Editing a nanobody against a Clostridium EndoU domain-containing protein

Target, an EndoU domain-containing protein from Clostridium: MDGIRCPESKNSSFPDGEGSKTSYVKSIDDLKNTENFKDSALKHILEGEINKRGKAVGFHYEGFPTTKGSVIEGTKSTPDNLGLYTGKVEVSGVPKISNGGQSTFFPENWTAQDVVDAINEAFTNKEFVQGTRNTYRGKTVSGLKIEMYIDDVTNKIISAFPKQ

Starting nanobody, numbered sequentially along the chain: EVQLVESGGGLVKPGGSLRLSCAASGFTFSIYPLAWFRQAPGKEREFVSKISVFGNTYYADSVKGRFTISRDNAKNSLYLQMNSLRAEDTAVYYCARLGFRRSGADFIWGQGTLVTVSS

In silico complex, binder last:
């Protein structure tokens, strides 16, 4: 009796039975509160990129519609008590090499706007990581740790990802 | 034990309003997205509304502009304000705790509360 079947949707990284075309963020331009992010930062975080050296970088959230970043099948960890997990990553078919090929991911049950909101919250309480050029760490109210690279000229986020 | 208990259902005339509540216990409420679903007689359960851990809200097209989802993390409670009710809103309404996985296999459901919209 308690089971339910929800409509399928390409934005249904969350099983909420959405059929609404306005319920989910479909593009980076639809995200709110992005003023702390450099121009390409959200693309880097939500989709991943191939940098000028041809290396796959970024991709820390699986719920955004993209053809670039993907997690290699069978490599996802079990989510921790905050919903964070890891997996081996490809971007546009290029395997990530850094960090053993892995990314740490924001929870699957979040929306892309939740990712932006979480990073902004961590940004408000960020602390510089000694011994680095541009690395900062902050936390959300729920205790989720976020590491950020911040451009020292503009004070804007270049990249951000959760820490376990 | 993890529990979700809905209340506030009842009989209401078209154009009327109801407020549903869902009391949660047995888990850390603030780190989960929450949702309302409904099931009309003879139909499959369908999505109504979702609220994220950061308070971002999402609605089915059929209820957008009439229903408002909210959460109070201090009270471990989820709400659905239902305005301008129509006969087609008649259903059993369920609150749900969404899981961490995309698949939804780990949803937790309440028992439901009946809303009847009739003249």
């Amino acid at each position: 009796m308690d089971g339910i079947r929800c409509p399928e949707s390409k934005n249904s990284s969350f099983p909420d039975g959405e059929g609404s075309k306005t319920s989910y963020v479909k593009s980076i331009d639809d995200l709110k509160n992005t003023e702390n992010f450099k121009d390409s930062a959200l693309k880097h975080i939500l989709e991943g990129e191939i940098n000028k050296r041809g290396k796959a970088v970024g991709f820390h959230y699986e719920g955004f519609p993209t053809t670039k970043g993907s997690v290699i099948e069978g490599t996802k960890s079990t989510p921790d008590n905050l919903g964070l997990y890891t997996g081996k990553v490809e971007v546009s078919g290029v395997p990530k090499i850094s960090n053993g090929g892995q990314s740490t991911f924001f929870p699957e049950n979040w929306t892309a706007q939740d990712v932006v909101d979480a990073i902004n919250e961590a940004f408000t309480n960020k602390e510089f990581v000694q011994g680095t050029r541009n690395t900062y760490r902050g936390k959300t109210v729920s205790g989720l740790k976020i590491e950020m690279y911040i451009d020292d000229v503009t004070n804007k986020i270049i990249s951000a990802f959760p820490k376990q | 034990e993890v529990q979700l208990v809905e209340s506030g259902g009842g009989l209401v005339k078209p154009g009327g309003s109801l407020r549903l509540s869902c009391a949660a216990s047995g888990f850390t409420f603030s780190i989960y997205p929450l949702a309302w679903f409904r099931q009309a007689p003879g139909k499959e359960r369908e999505f109504v509304s979702k609220i994220s851990v950061f308070g971002n809200t999402y609605y089915a097209d059929s209820v957008k502009g009439r229903f408002t989802i909210s959460r109070d993390n201090a009270k471990n409670s989820l709400y659905l304000q239902m305005n301008s009710l129509r006969a087609e809103d008649t259903a059993v309404y369920y609150c749900a705790r969404l899981g961490f996985r995309r698949s939804g296999a780990d949803f937790i459901w309440g028992q439901g509360t009946l809303v009847t919209v009739s003249s």

All structures and binding outcomes here were predicted by computer, not measured.

Step 1. Phe54Tyr in the binder's CDR2 and Arg102Pro in CDR3 together ranked worse than the starting design, the first baseline. Tyr54 gained a hydrogen bond to target Glu121 but left target Trp110. Arg102 had hydrogen-bonded to the backbone of target Glu62 and, through its own backbone, to target Glu108. Proline, which lacks both a long side chain and a backbone NH, made neither bond. The binder also shifted, and the pair alone could not show which edit was responsible.

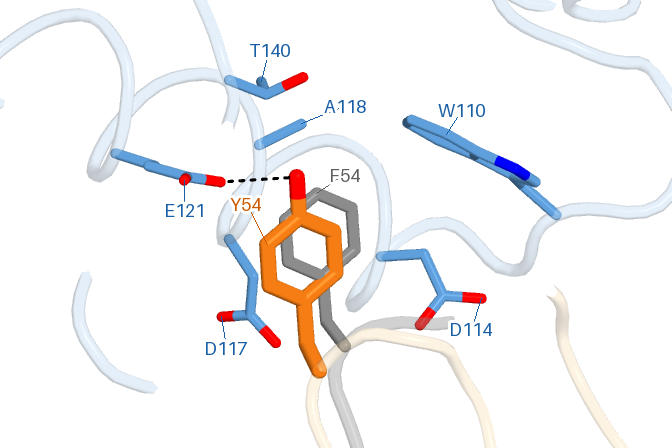
Phe54Tyr near target Trp110, Asp114 and Glu121, with the old side chain in gray, the new one in orange and target residues in blue. Each close-up shows one of several predicted models, with close polar atoms joined by dashes; only those that persist from model to model count as bonds in the text.

Step 2. Val53Ile and Asn56Thr, both in CDR2, were predicted to diminish binding greatly. Val53 had rested against target Trp110, while Asn56 had hydrogen-bonded to Asp114 and Asp117 on a target helix. The variant could not be placed reliably on the target. Threonine may have been too short to keep those bonds, or isoleucine too bulky for its site.

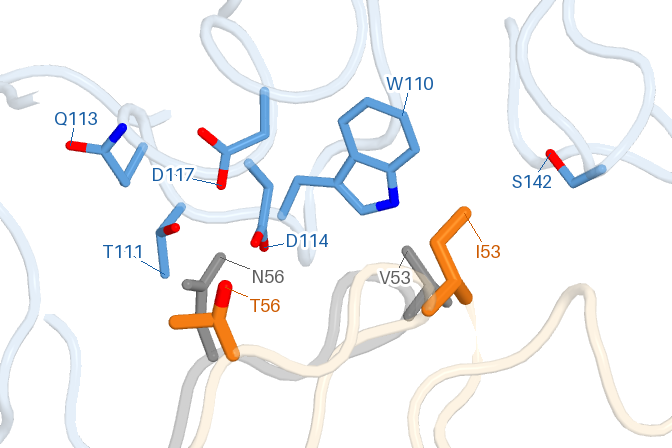
Asn56Thr and Val53Ile beside target Trp110, Gln113, Asp114 and Asp117.

Step 3. With Arg102Pro and Phe107Asp in CDR3, predicted binding was essentially unchanged, and the baseline stayed. Proline again gave up the arginine's hydrogen bonds. Asp107, however, formed a salt bridge with target Arg5, where the phenylalanine had made no consistent contact, and binder Leu98 and Phe100 gained contacts with target Asn109. Gains and losses may have cancelled.

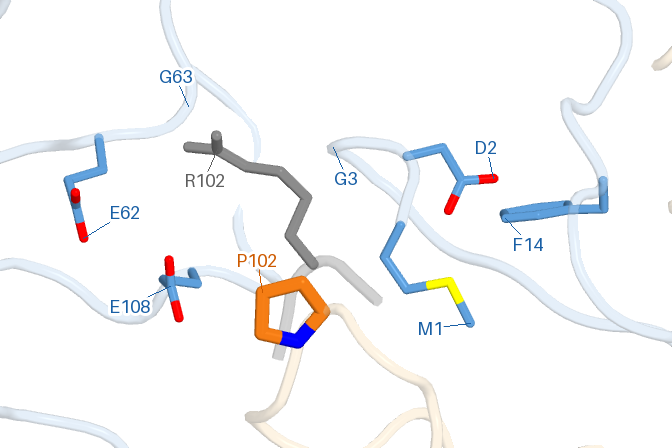
Arg102Pro with target Glu62, Gly63 and Glu108.

Step 4. Phe54Tyr alone was predicted to boost binding. The ring kept its contacts with target Trp110, Asp114, Asp117 and Ala118, and the residue gained a hydrogen bond to target Glu121. Tyrosine probably suited this helix because it offered the same flat surface with a hydroxyl able to reach a carboxylate. This also implicated Arg102Pro as the liability in step 1. The Tyr54 design became the baseline.

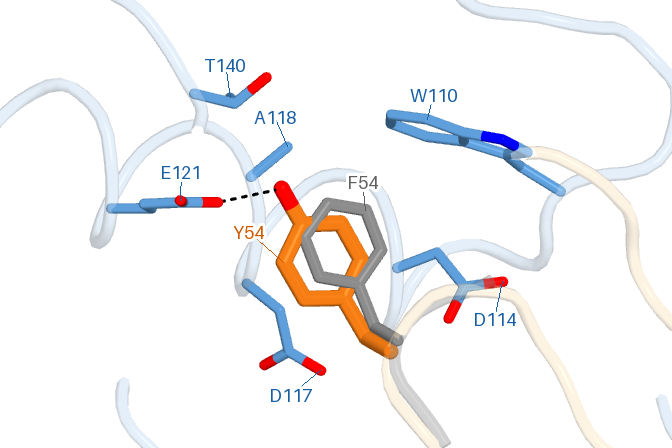
Phe54Tyr among target Trp110, Asp114, Asp117, Ala118 and Glu121.

Step 5. Arg101Val in CDR3 reduced predicted binding. The arginine had formed a salt bridge with target Glu108, hydrogen-bonded to the backbone of target Ser77 and leaned on target Pro79. Valine, short and uncharged, made no lasting contact. Losing these interactions apparently outweighed any relief from removing a positive charge near target Lys76.

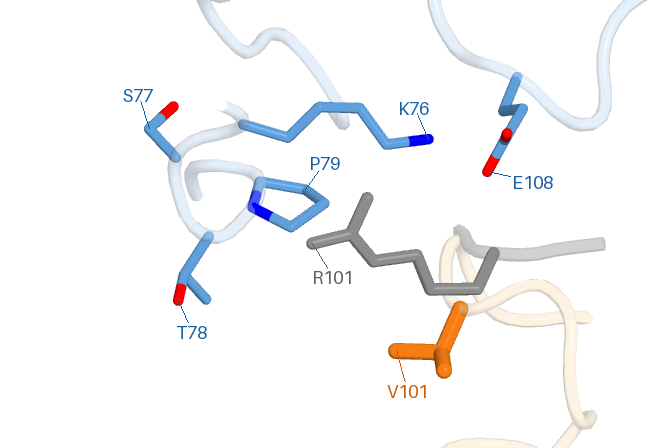
Arg101Val near target Lys76, Ser77, Pro79 and Glu108.

Step 6. Gly99Ala in CDR3 ranked far worse than the baseline. The glycine backbone had hydrogen-bonded to target Asn109, and adding a single methyl group left no dependable model of the complex. Glycine fits tight spaces and adopts backbone angles unfavorable to other residues, so the loop may have needed either property here.

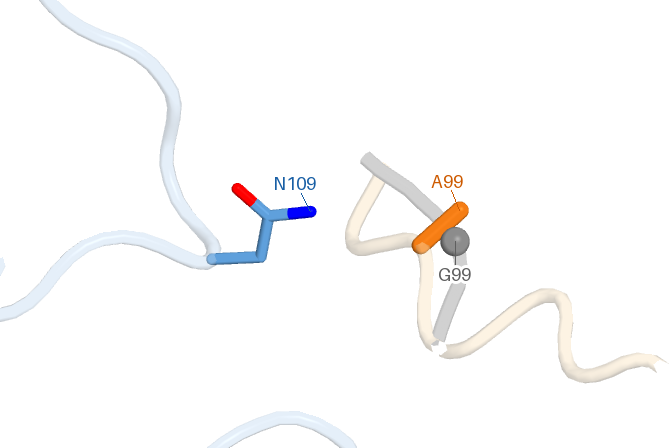
Gly99Ala beside target Asn109, with the variant superimposed on the baseline's pose.

Step 7. Lys50Phe in CDR2 and Phe107Leu in CDR3 improved predicted binding. In the baseline, Lys50 had only grazed target Asn109 and Thr111, whereas Phe50 settled against target Pro15 and Thr111. Leu107 gave up the contact that Phe107 had by then made with target Phe14. As the binder shifted, its Tyr54 backbone gained a hydrogen bond to target Asp114, and its Tyr58 lost one to target Thr111. Exchanging an underused charge for a well-seated ring was a plausible cause, although neither edit was tested alone. Both were carried into the new baseline.

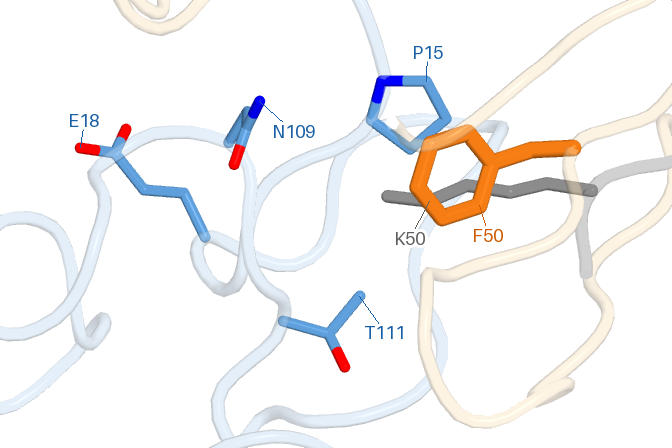
Lys50Phe with target Pro15, Glu18, Asn109 and Thr111.

Step 8. Ile31Thr in CDR1 was predicted to diminish binding. Isoleucine had brushed target Asn81 and Ser142, and the smaller, more polar threonine brushed only Ser142. The binder moved, losing the bond from its Tyr54 backbone to target Asp114. With so little direct contact at stake, the effect may have been indirect.

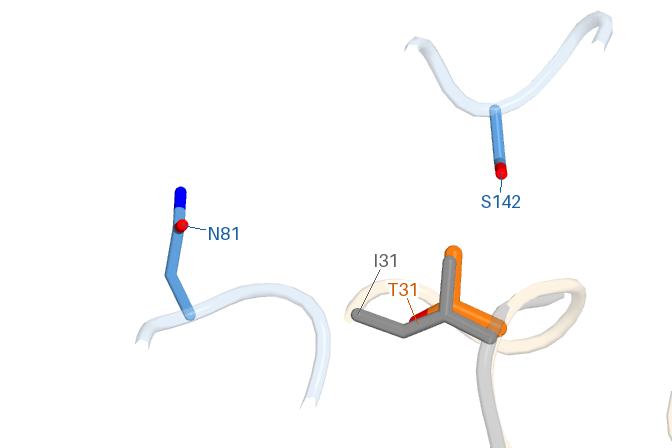
Ile31Thr near target Asn81 and Ser142.

Step 9. Val53Ile and Tyr54Leu in CDR2 sharply reduced predicted binding. Ile53 still met target Trp110 but no longer Asp114. Leu54 lost the tyrosine's contacts with target Trp110 and Ala118 and its hydrogen bonds to target Asp114 and Glu121. Without a ring or hydroxyl, leucine probably covered the helix poorly, though Ile53 could have shared the blame.

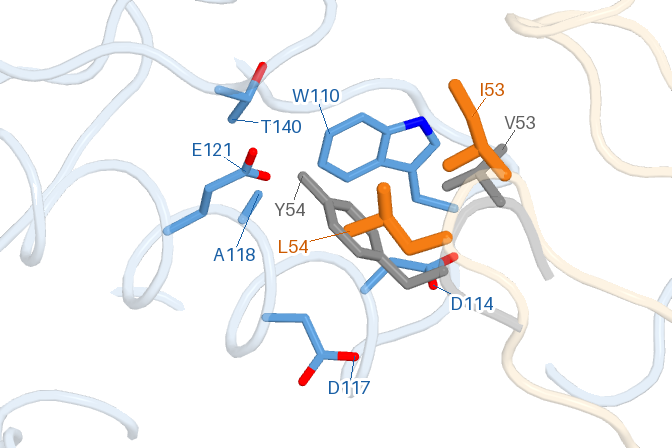
Tyr54Leu and Val53Ile beside target Trp110, Asp114, Asp117 and Glu121.

Step 10. The CDR3 pair Phe100Tyr and Arg101Gly ranked worse. Phe100 had lain against Pro79, Asn81, Leu82 and Gly83 in a target loop. Tyrosine stayed there and hydrogen-bonded to the Asn81 backbone. Arg101 had only light contacts in this baseline, but its neighbor Arg102 lost its packing and hydrogen bonds with target Glu108 in the variant. Either a more flexible glycine or the added hydroxyl could have displaced CDR3.

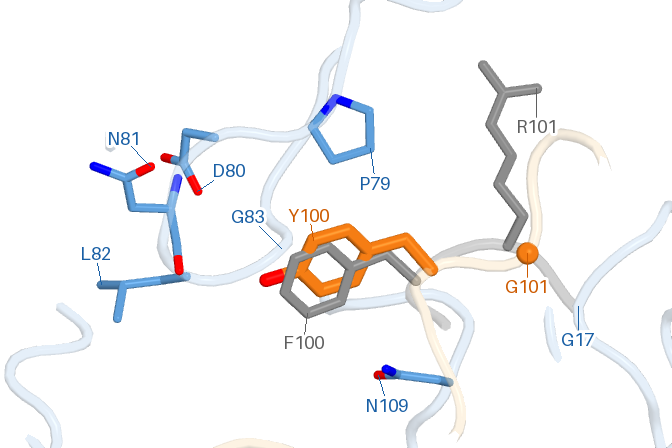
Phe100Tyr and Arg101Gly with target Pro79, Asn81, Leu82 and Asn109.

Step 11. After Tyr32Val in CDR1 and Leu107Ile in CDR3, predicted binding was reduced. Val32 lost the tyrosine's faint contact with target Asn109, and neither residue at binder position 107 consistently touched the target. The binder shifted, but the contacts did not explain the result.

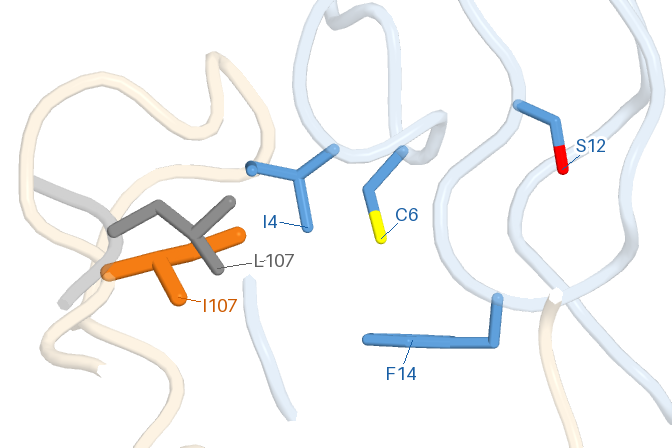
Leu107Ile near target Ile4, Cys6, Ser12 and Phe14.

Step 12. Tyr59Phe in CDR2 and Phe100Asn in CDR3 were predicted to diminish binding. Binder position 59 made no regular contact before or after. Asn100 left the target loop from Pro79 to Gly83 and only skimmed target Glu108, while binder Tyr58 and Arg102 also lost contacts. Removing the ring from that loop seemed the likelier cause.

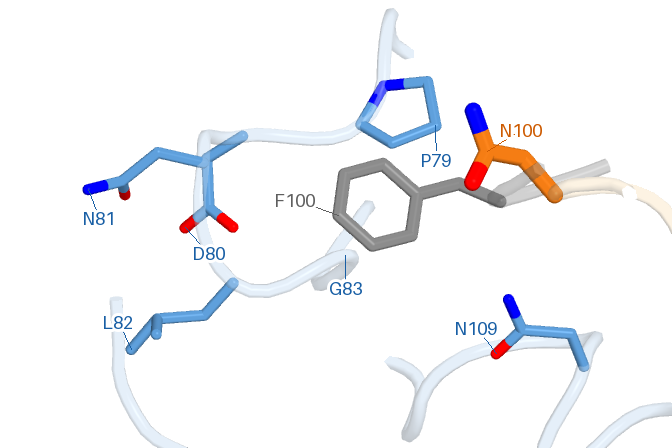
Phe100Asn beside target Pro79, Asn81, Leu82 and Gly83.

Step 13. Phe100Asn by itself ranked far worse. Asparagine hydrogen-bonded to target Glu108 but abandoned the loop that phenylalanine had covered. The backbones of binder Gly99 and Arg102 also lost their bonds to target Asn109 and Glu108, respectively. A small polar group apparently could not replace the broad nonpolar face. The contacts left it unclear why the penalty had been milder alongside Tyr59Phe.

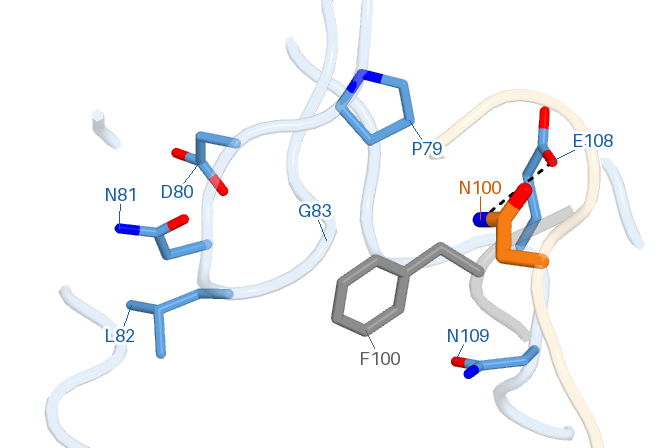
Phe100Asn with target Pro79, Leu82, Glu108 and Asn109.

Step 14. Tyr54Ala in CDR2 and Phe100Ser in CDR3 greatly reduced predicted binding. No trustworthy placement emerged, so new contacts could not be assigned. The edits removed the rings that had covered the target helix around Asp114 and the target loop around Pro79, presumably leaving too little surface to seat the binder.

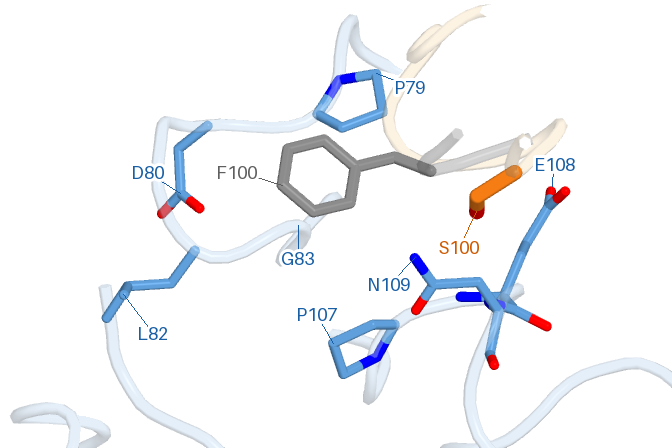
Phe100Ser near target Pro79, Leu82 and Glu108, with the variant overlaid on the baseline's pose.

Step 15. Phe100Tyr alone ranked worse. Tyrosine hydrogen-bonded to the backbone of target Asn81 and formed a backbone-to-backbone bond with target Asn109, but it no longer lay against target Asn81 and Leu82. Accommodating the hydroxyl may have tilted the ring off the loop. The same substitution that helped at binder position 54 was therefore unfavorable here, despite the added hydrogen bonds.

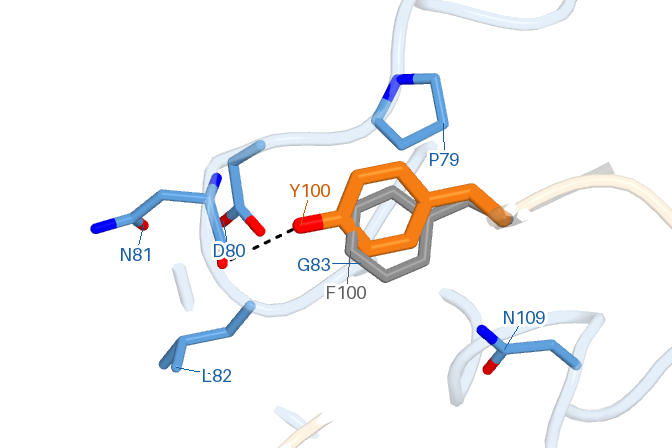
Phe100Tyr among target Pro79, Asn81, Leu82, Gly83 and Asn109.

Step 16. Ser52Asn in CDR2 and Phe100Thr in CDR3 were predicted to diminish binding severely. Ser52 had hydrogen-bonded to target Asp114, and the variant gave no reliable complex to show whether asparagine could do likewise. Loss of the Phe100 ring was consistent with the earlier declines, although a larger residue at binder position 52 may have added to the cost.

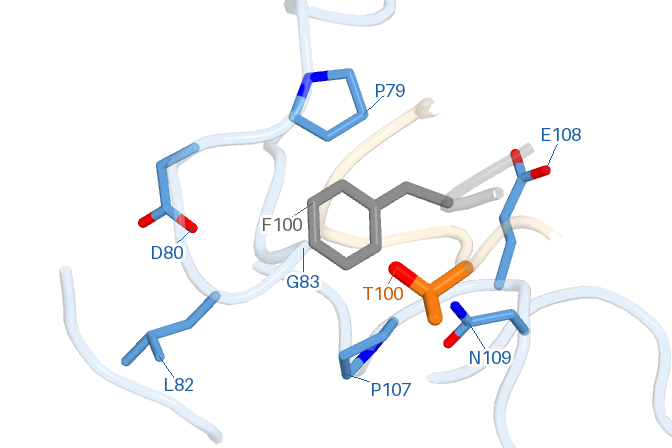
Phe100Thr near target Pro79, Leu82 and Gly83, with the variant placed on the baseline's pose.

Step 17. Tyr54Ile in CDR2 ranked far worse. Isoleucine still touched target Trp110 and Asp114, but lost contact with target Asp117 and Ala118 and made none of the tyrosine's hydrogen bonds. Nearby binder residues Val53, Asn56 and Tyr58 lost contacts too, and new ones with target Asn109 did not compensate. Hydrophobicity alone thus seemed insufficient, and the ring's shape and reach probably helped position all of CDR2.

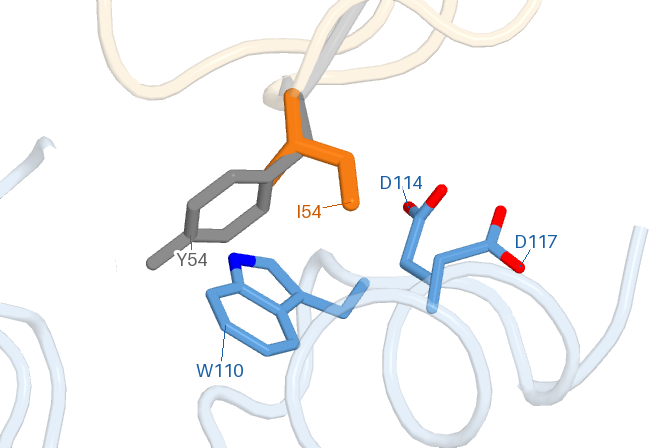
Tyr54Ile beside target Trp110, Asp114 and Asp117, with the old binder superimposed on the new pose.

Step 18. Asn56His in CDR2 left predicted binding about the same, and the baseline was retained. Histidine kept the contact with target Gln113 and the hydrogen bond to target Asp117, but not the bond to target Asp114. Elsewhere, binder Ile31 reached target Leu82, while binder Tyr54 left target Trp110. The site appeared to tolerate another polar side chain able to reach Asp117.

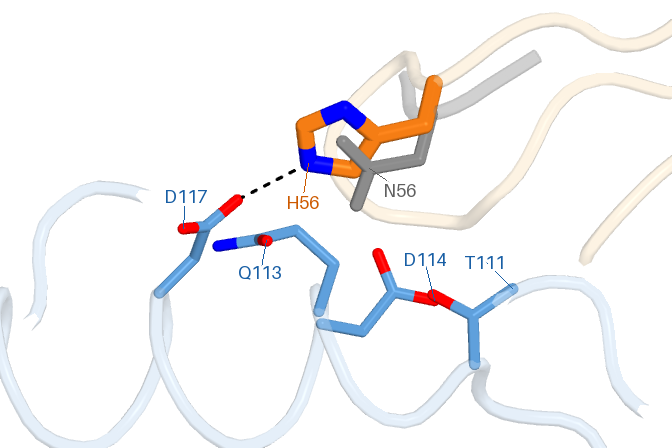
Asn56His with target Thr111, Gln113, Asp114 and Asp117.

The best design was the baseline from step 7, carrying Lys50Phe, Phe54Tyr and Phe107Leu. It ranked far better than the start, and its interface was predicted with confidence.

Final nanobody: EVQLVESGGGLVKPGGSLRLSCAASGFTFSIYPLAWFRQAPGKEREFVSFISVYGNTYYADSVKGRFTISRDNAKNSLYLQMNSLRAEDTAVYYCARLGFRRSGADLIWGQGTLVTVSS

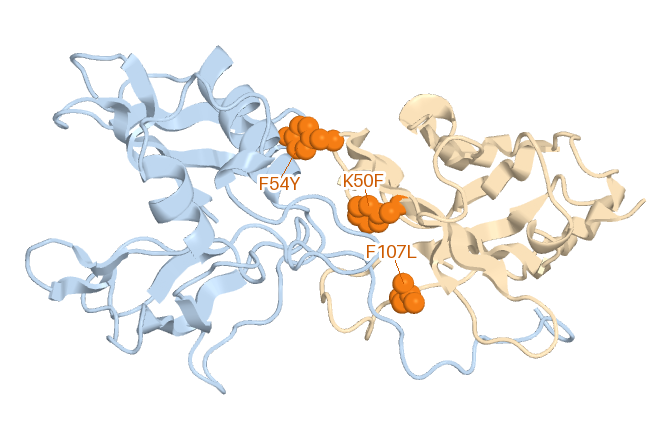
The whole final complex, with the target in pale blue, the binder in pale orange and the side chains that differ from the start as orange spheres.

Overall, the predictions favored aromatic anchors at binder positions 54 and 100. Tyrosine did best at 54, covering target Trp110 and the adjoining helix while bonding to Glu121. Phenylalanine did best at 100, against the target loop from Pro79 to Gly83. Phenylalanine at binder position 50, against target Pro15 and Thr111, was also favored, at least in combination with binder Leu107.

Around these anchors, the favored binder kept hydrogen-bond donors facing the target's acidic helix: serine at 52 and asparagine at 56, where histidine ranked similarly. It also kept Val53 against target Trp110, Tyr58 against target Tyr24 and Thr111, Gly99 beside target Asn109, and arginines at 101 and 102 near target Glu108.

The predictions argued against aliphatic residues at binder position 54, small polar residues or tyrosine at 100, alanine at 99, valine at 101 and threonine at 31. Proline at 102 and isoleucine at 53 were doubtful choices, though each was tried only in pairs. At the aromatic anchors, an extra hydrogen bond improved predicted binding only when the ring's existing packing survived.